Fitting a helical minibinder to a bacterial Knr4/Smi1-like protein

The chemical problem at this site is that tyrosines, a tryptophan and aliphatic side chains sit among acidic groups and exposed backbone. A binder has to cover the greasy parts while giving partners to the polar groups it buries. The target is a bacterial Knr4/Smi1-like domain-containing protein, and the starting design is a 77-residue minibinder that meets it mainly through its first helix. Every structure here is computed, and every binding verdict is a prediction from a modelled interface, not a measurement.

Target: MVVEFFKKINKGDYKALKISLTKNQIENLMPFYFEGKEEFILFYLTFNGVYFPKGAKISTESFLDVDEDEYYELELEYIYDIEYILEIKEAIKEQSEEVKKFAETHIPFARNAGGNDFFIEIPTGKIKYVSWEYGIEDGLIEVAPSFKDFCGAIEPW

Starting design: QRPSKRLIFALDRAQNQLAREGFSPELRAIRARAPSFEDSAIGLARILSPEHRRAFLAALARDSDDPEMVERIISAV

In silico complex, binder last:
Amino acid sequence: MVVEFFKKINKGDYKALKISLTKNQIENLMPFYFEGKEEFILFYLTFNGVYFPKGAKISTESFLDVDEDEYYELELEYIYDIEYILEIKEAIKEQSEEVKKFAETHIPFARNAGGNDFFIEIPTGKIKYVSWEYGIEDGLIEVAPSFKDFCGAIEPW
Amino acid sequence: QRPSKRLIFALDRAQNQLAREGFSPELRAIRARAPSFEDSAIGLARILSPEHRRAFLAALARDSDDPEMVERIISAV
């Protein structure tokens, strides 16, 4: 049975970027362990990156505690192909020593039109977002508990 | 001063709206000046459409604990 990755956005609202990879290719390019990595591998067996031509968003509302009503809506433009993930992970290390240290434990896998990045935290698999203008200290938020939950929460812009 | 998370992400949403509307050069110009939150908010509010500007300014007024800052932003726009 094929796992449905996108639960709230239709096939007409996203495009695959590149030819999908084999499991061995994914594991060789992404040797890092994190919780939920099997769902990440399944995703990249199907899509080697995704573009949202009409835009997309993710709301943190689905992941609130019962008595919490504050949430954020984040715009989403691309989920990176694997080779671009590796390129961005290396490139951001040149921003500062703070970001270099952050990049050692966080995998950039998506971005929005404003140029801000989404990350997978190693080893927890939690999804985070950084607004680069405010940096790691002030611009970092937790978005979703896992890559699977992130994909399932994506909505049209 | 550090803006609250609610203010940071009100700004973020406005920036992303503008980026999708083709105003990335204007956003880069604002960011290159390394402005305060207040100056960034003024710059974005001046570019936003009237509808999105009203929504953005309302979010700042609702969520800020510095009403004098919000009043200065509104007055500058």

All mutations are in the binder, and each mutant is made from the best design so far and compared with it.

Arginine 20 to glutamine appears highly detrimental to predicted binding. Arg20, on the first helix, lies against target Gly55, Glu75 and Trp157 and forms a salt bridge with Glu75. Glutamine is shorter and neutral, so it probably loses both reach and charge pairing, though the mutant cannot be placed reliably enough to check.

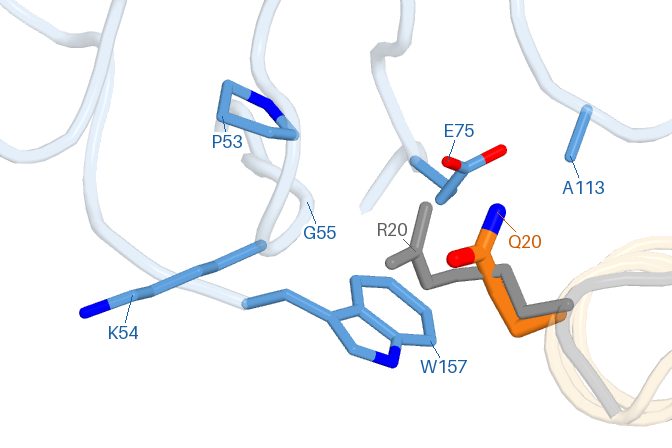
Arginine 20 to glutamine, laid onto the earlier pose near target Gly55, Glu75 and Trp157, with the old side chain gray, the new one orange and target residues blue. In every panel, a dashed line is a polar contact in that particular model; the text counts only contacts that most of the models share.

The aspartate 12 to serine mutant is predicted to fall far short of the best design so far. From the middle of the first helix, Asp12 hydrogen-bonds to target Asn116 and Tyr129. The mutant's docking is uncertain, but a short hydroxyl seems a poor substitute for a carboxylate that can serve several donors at once.

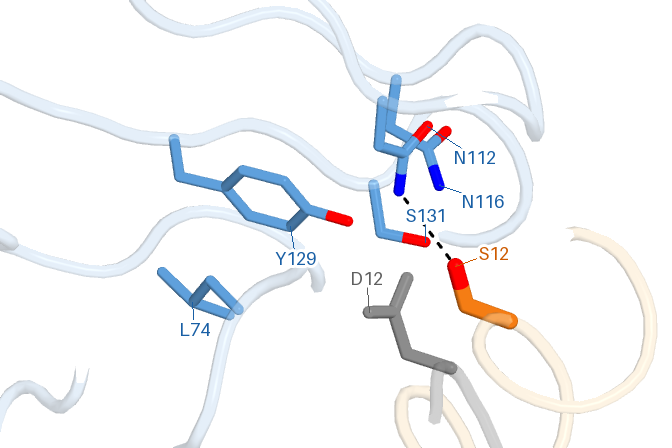
Aspartate 12 to serine, with target Asn116, Tyr129 and Ser131.

Relative to the best design so far, serine 40 to phenylalanine makes the modelled interaction weaker. Ser40, on the third helix, only grazes target Glu133. A bulky hydrophobic ring may be unwelcome beside that acid, although the mutant has no dependable placement to show it.

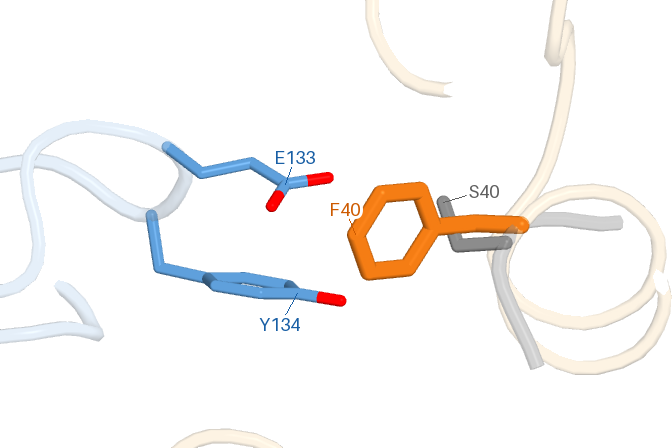
Serine 40 to phenylalanine, laid onto the earlier pose near target Glu133 and Tyr134.

The short version for proline 3 to isoleucine with lysine 5 to glycine: likely much worse binding in the model. Pro3, in the leading loop, rests against target Tyr134, while Lys5, on the first helix, lies along target Tyr72 and Ile141. Glycine removes that side chain and may loosen the helix, and isoleucine lacks proline's rigidity. The complex becomes uncertain, and either mutation could be responsible.

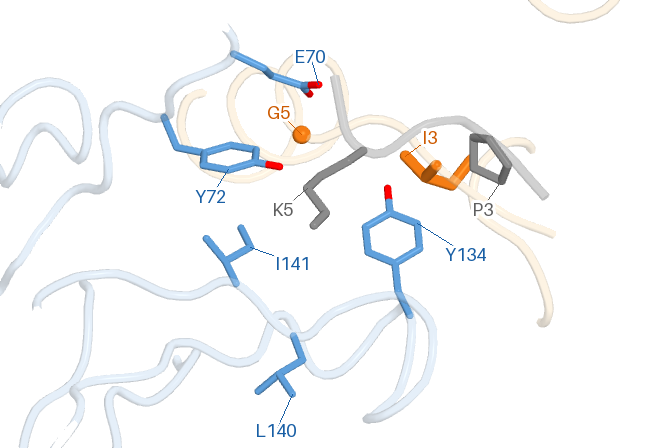
Proline 3 to isoleucine and lysine 5 to glycine, with target Tyr72, Tyr134 and Ile141.

Isoleucine 8 to leucine appears very damaging to predicted binding. Ile8, on the first helix, nestles against target Tyr134 and Asp138, and the mutant finds no convincing way to dock. Since the two residues are isomers, I would infer that shape matters here: moving a branch by one carbon may spoil the fit against the ring.

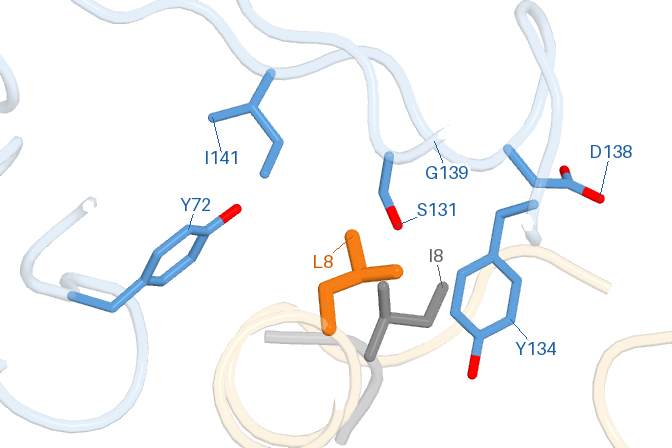
Isoleucine 8 to leucine, with target Tyr134 and Asp138.

The mutant combining arginine 31 to lysine and serine 40 to isoleucine is expected to underperform the best design so far by a wide margin. Arg31, on the second helix, brushes target Gly114 and Glu133, and Ser40 skims the same glutamate. Lysine keeps the charge but has fewer hydrogen-bond donors, and isoleucine again puts hydrophobic bulk at position 40. With the placement unresolved, the two effects cannot be separated.

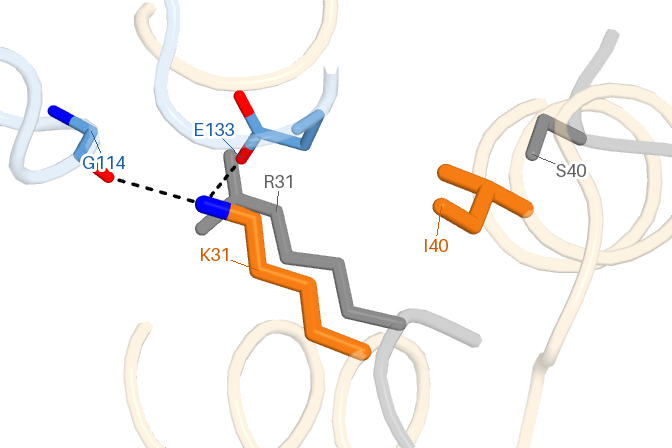
Arginine 31 to lysine and serine 40 to isoleucine, with target Gly114 and Glu133.

Compared with the best design so far, aspartate 12 to glutamine makes the predicted interaction much weaker. Glutamine can hydrogen-bond, yet no trustworthy complex emerges to replace Asp12's links to target Asn116 and Tyr129. A longer and a shorter neutral residue both fare badly, which suggests that polarity alone is insufficient.

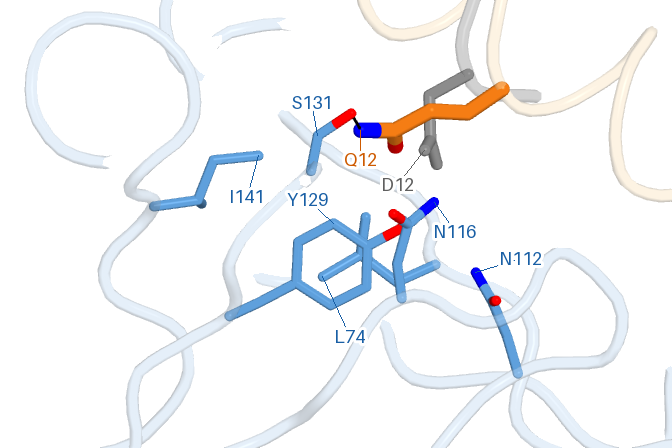
Aspartate 12 to glutamine, with target Asn116, Tyr129 and Ser131.

For phenylalanine 9 to valine, the short version is much better predicted binding. Phe9, on the first helix, touches target Tyr72, Leu74, Tyr129, Gly139 and Ile141, whereas valine keeps only Tyr72 and Leu74. Its neighbours gain, however: binder Asp12 adds a hydrogen bond to target Ser131, binder Arg13 bonds to the backbone of target Glu73, and binder Arg6 meets target Tyr72. Binder Arg20 gives up its packing against target Glu75. The ring may have been propping the helix away from its polar partners. Val9 is carried forward.

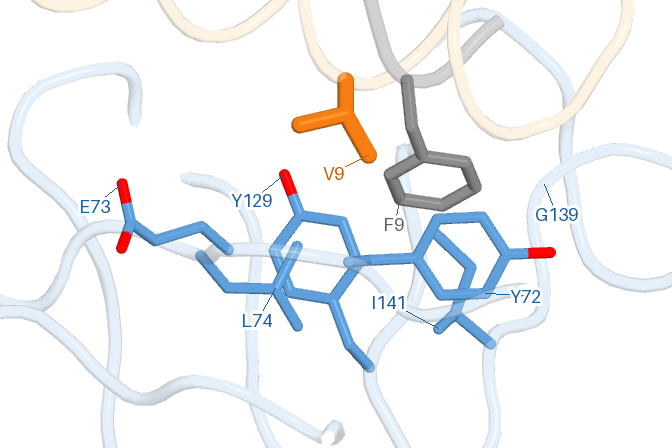
Phenylalanine 9 to valine, with target Tyr72, Leu74, Tyr129 and Ile141.

Proline 3 to tyrosine with alanine 19 to leucine looks strongly detrimental to modelled binding. Pro3 sits against target Tyr134, and Ala19, late in the first helix, against target Ala113. Both replacements are larger and could crowd these close contacts, but the mutant's position is too uncertain to blame either one.

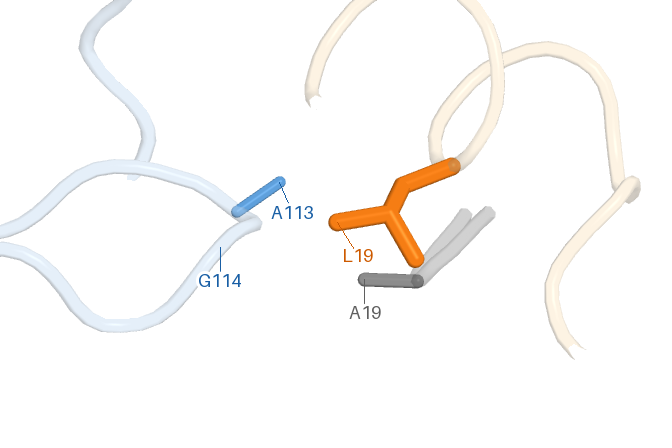
Alanine 19 to leucine, with target Ala113 and Gly114.

The arginine 33 to asparagine mutant is predicted to outperform the best design so far. This second-helix position makes no lasting contact with the target before or after, so the contacts do not explain the gain. An effect on the binder's own shape or charge is possible. Asn33 is kept alongside Val9.

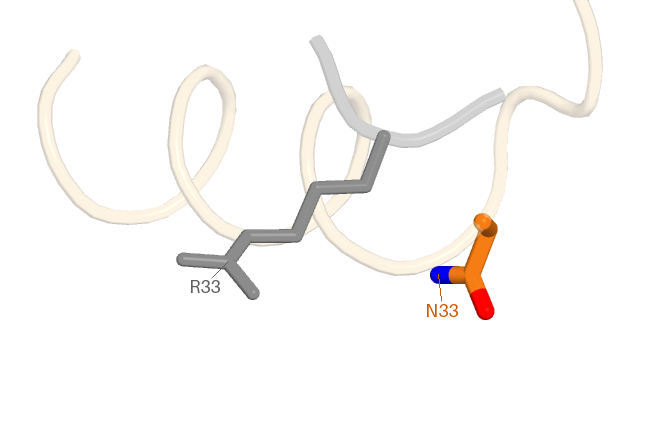
Arginine 33 to asparagine, with the old binder laid onto the new pose and no target residue close enough to draw.

Against the best design so far, phenylalanine 37 to glutamate makes the computed interaction far weaker. Phe37, on the third helix, only just reaches target Tyr134, yet the mutant no longer docks convincingly. So light a contact hardly accounts for that; perhaps the ring also supports the binder's own packing, which a charged side chain could upset.

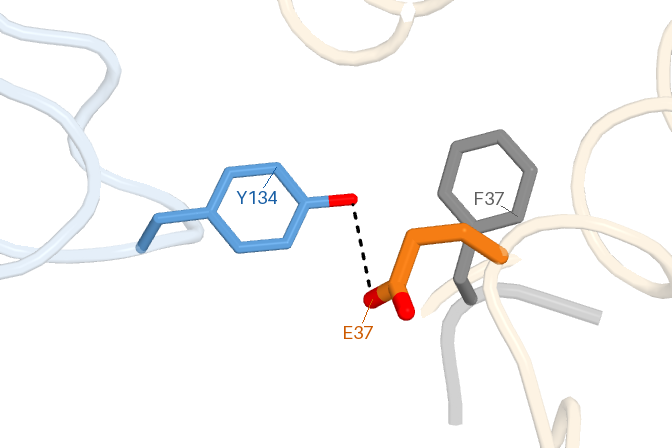
Phenylalanine 37 to glutamate, with target Tyr134.

In short, asparagine 16 to serine with phenylalanine 23 to glycine likely binds better, according to the model. Asn16, on the first helix, hydrogen-bonds to target Glu75, Asn112 and the Gly114 backbone, and touches Ala113. Serine keeps the Glu75 and Gly114 bonds with less bulk. Binder Val9 now reaches target Ile141, and binder Gln17 hydrogen-bonds to target Trp157. Binder Arg13 leans against target Glu73 but loses a salt bridge to Glu75. Position 23, on the second helix, has no persistent target contact either way. Serine may let the helix settle closer, but the credit belongs to the pair, and both mutations are carried forward.

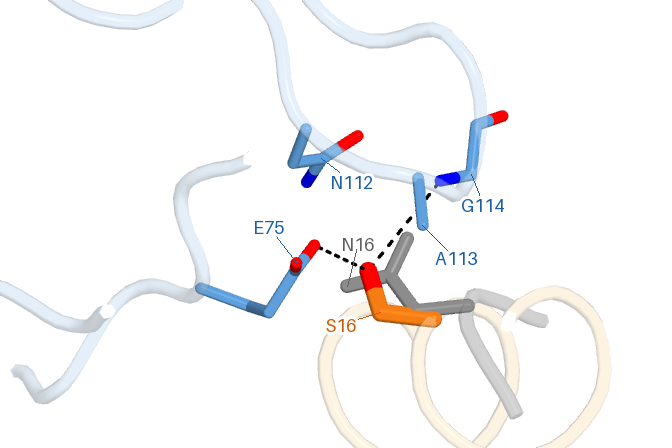
Asparagine 16 to serine, with target Glu75, Asn112, Ala113 and Gly114.

Serine 16 to leucine appears severely detrimental to predicted binding. Leucine cannot reproduce Ser16's side-chain hydrogen bonding near target Glu75 and Gly114, and the mutant has no reliable docked arrangement. A large greasy group is probably a poor match for this polar spot.

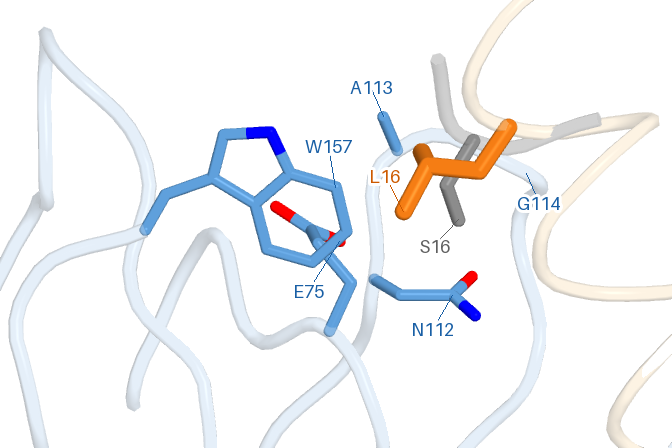
Serine 16 to leucine, with target Glu75, Asn112 and Gly114.

The serine 16 to threonine mutant's predicted binding falls far below that of the best design so far. Threonine touches target Glu75 and Trp157, but the hydrogen bonds to Glu75 and the Gly114 backbone disappear. Binder Gln17 gains packing against target Trp157, while binder Lys5 and Val9 lose target Ile141, and binder Arg13 loses its packing with target Glu73. Serine and asparagine both make the bonds at position 16, so threonine's branching methyl probably misdirects its hydroxyl and shifts the helix.

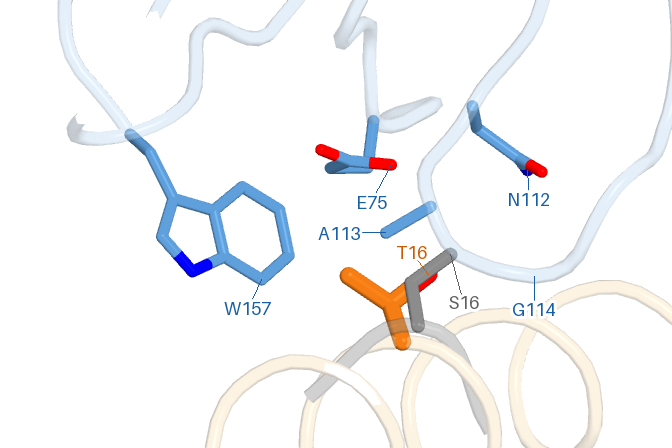
Serine 16 to threonine, with target Glu75, Gly114 and Trp157.

Relative to the best design so far, phenylalanine 37 to tyrosine makes the expected interaction much weaker. Tyr37 actually engages target Tyr134 more fully than phenylalanine does, and binder Lys5 gains a hydrogen bond to the backbone of target Asp138. However, binder Lys5 and Val9 both lose target Ile141. The added hydroxyl may nudge the binder out of its seat. Like the glutamate result, this suggests that position 37 dislikes added polarity.

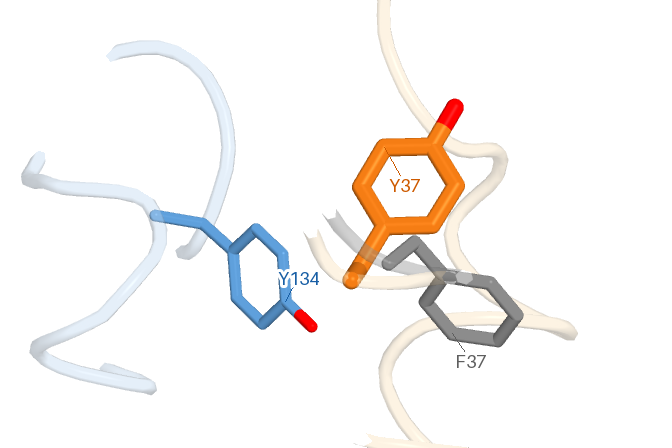
Phenylalanine 37 to tyrosine, with target Tyr134.

The short version for aspartate 12 to leucine: likely far worse binding, as modelled. Asp12 by now hydrogen-bonds to target Asn116, Tyr129 and Ser131. Leucine has a similar branched outline but offers those groups no partner, and the docking becomes uncertain. Together with serine and glutamine, it points to a need for the compact carboxylate itself.

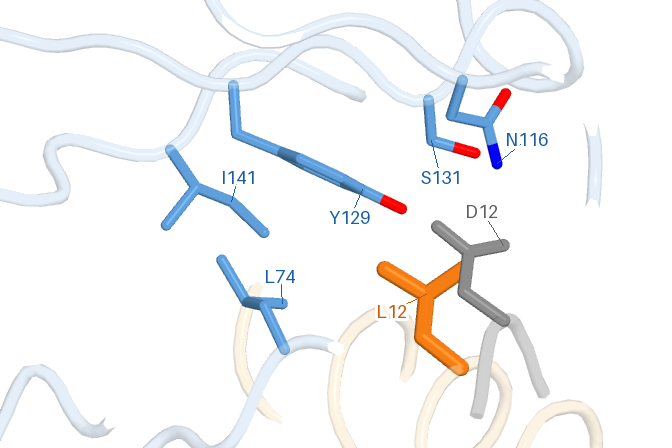
Aspartate 12 to leucine, with target Asn116, Tyr129 and Ser131.

The overall best design carries phenylalanine 9 to valine, asparagine 16 to serine, phenylalanine 23 to glycine and arginine 33 to asparagine. Its interface is modelled with confidence, and it is predicted to bind far better than the starting design.

Final design: QRPSKRLIVALDRAQSQLAREGGSPELRAIRANAPSFEDSAIGLARILSPEHRRAFLAALARDSDDPEMVERIISAV

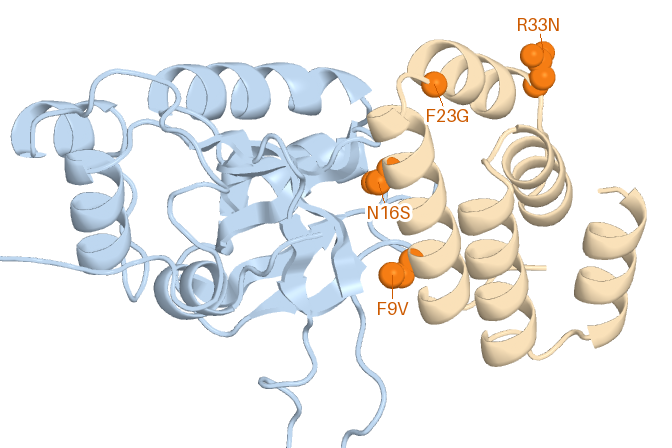
The whole final complex, with the target pale blue, the binder pale orange and the side chains that differ from the start as orange spheres.

For this target, the predictions favor a closely seated helix with aspartate at binder position 12, bonding to target Asn116, Tyr129 and Ser131. They favor a small hydrophobe at binder position 9 against target Tyr72, Leu74 and Ile141, and isoleucine at 8 against target Tyr134, which binder Pro3 and Leu11 also cover. Binder position 16 suits a small polar side chain that can bond to target Glu75 and the Gly114 backbone. Position 20 suits arginine, which in the final model lies against target Ala113 and Trp157 and bonds to the backbone of Pro53 and Lys54.

The predictions argue against neutral replacements for binder Asp12, an aromatic ring at 9, leucine or threonine at 16, hydrophobic bulk at 40 and polar substitutes for Phe37. Binder Pro3, Lys5, Ala19 and Arg31 are reasonable to keep, though they were only tested in pairs. Above all, the models favor exact fit over extra contact, since even one added methyl or hydroxyl can sharply weaken predicted binding.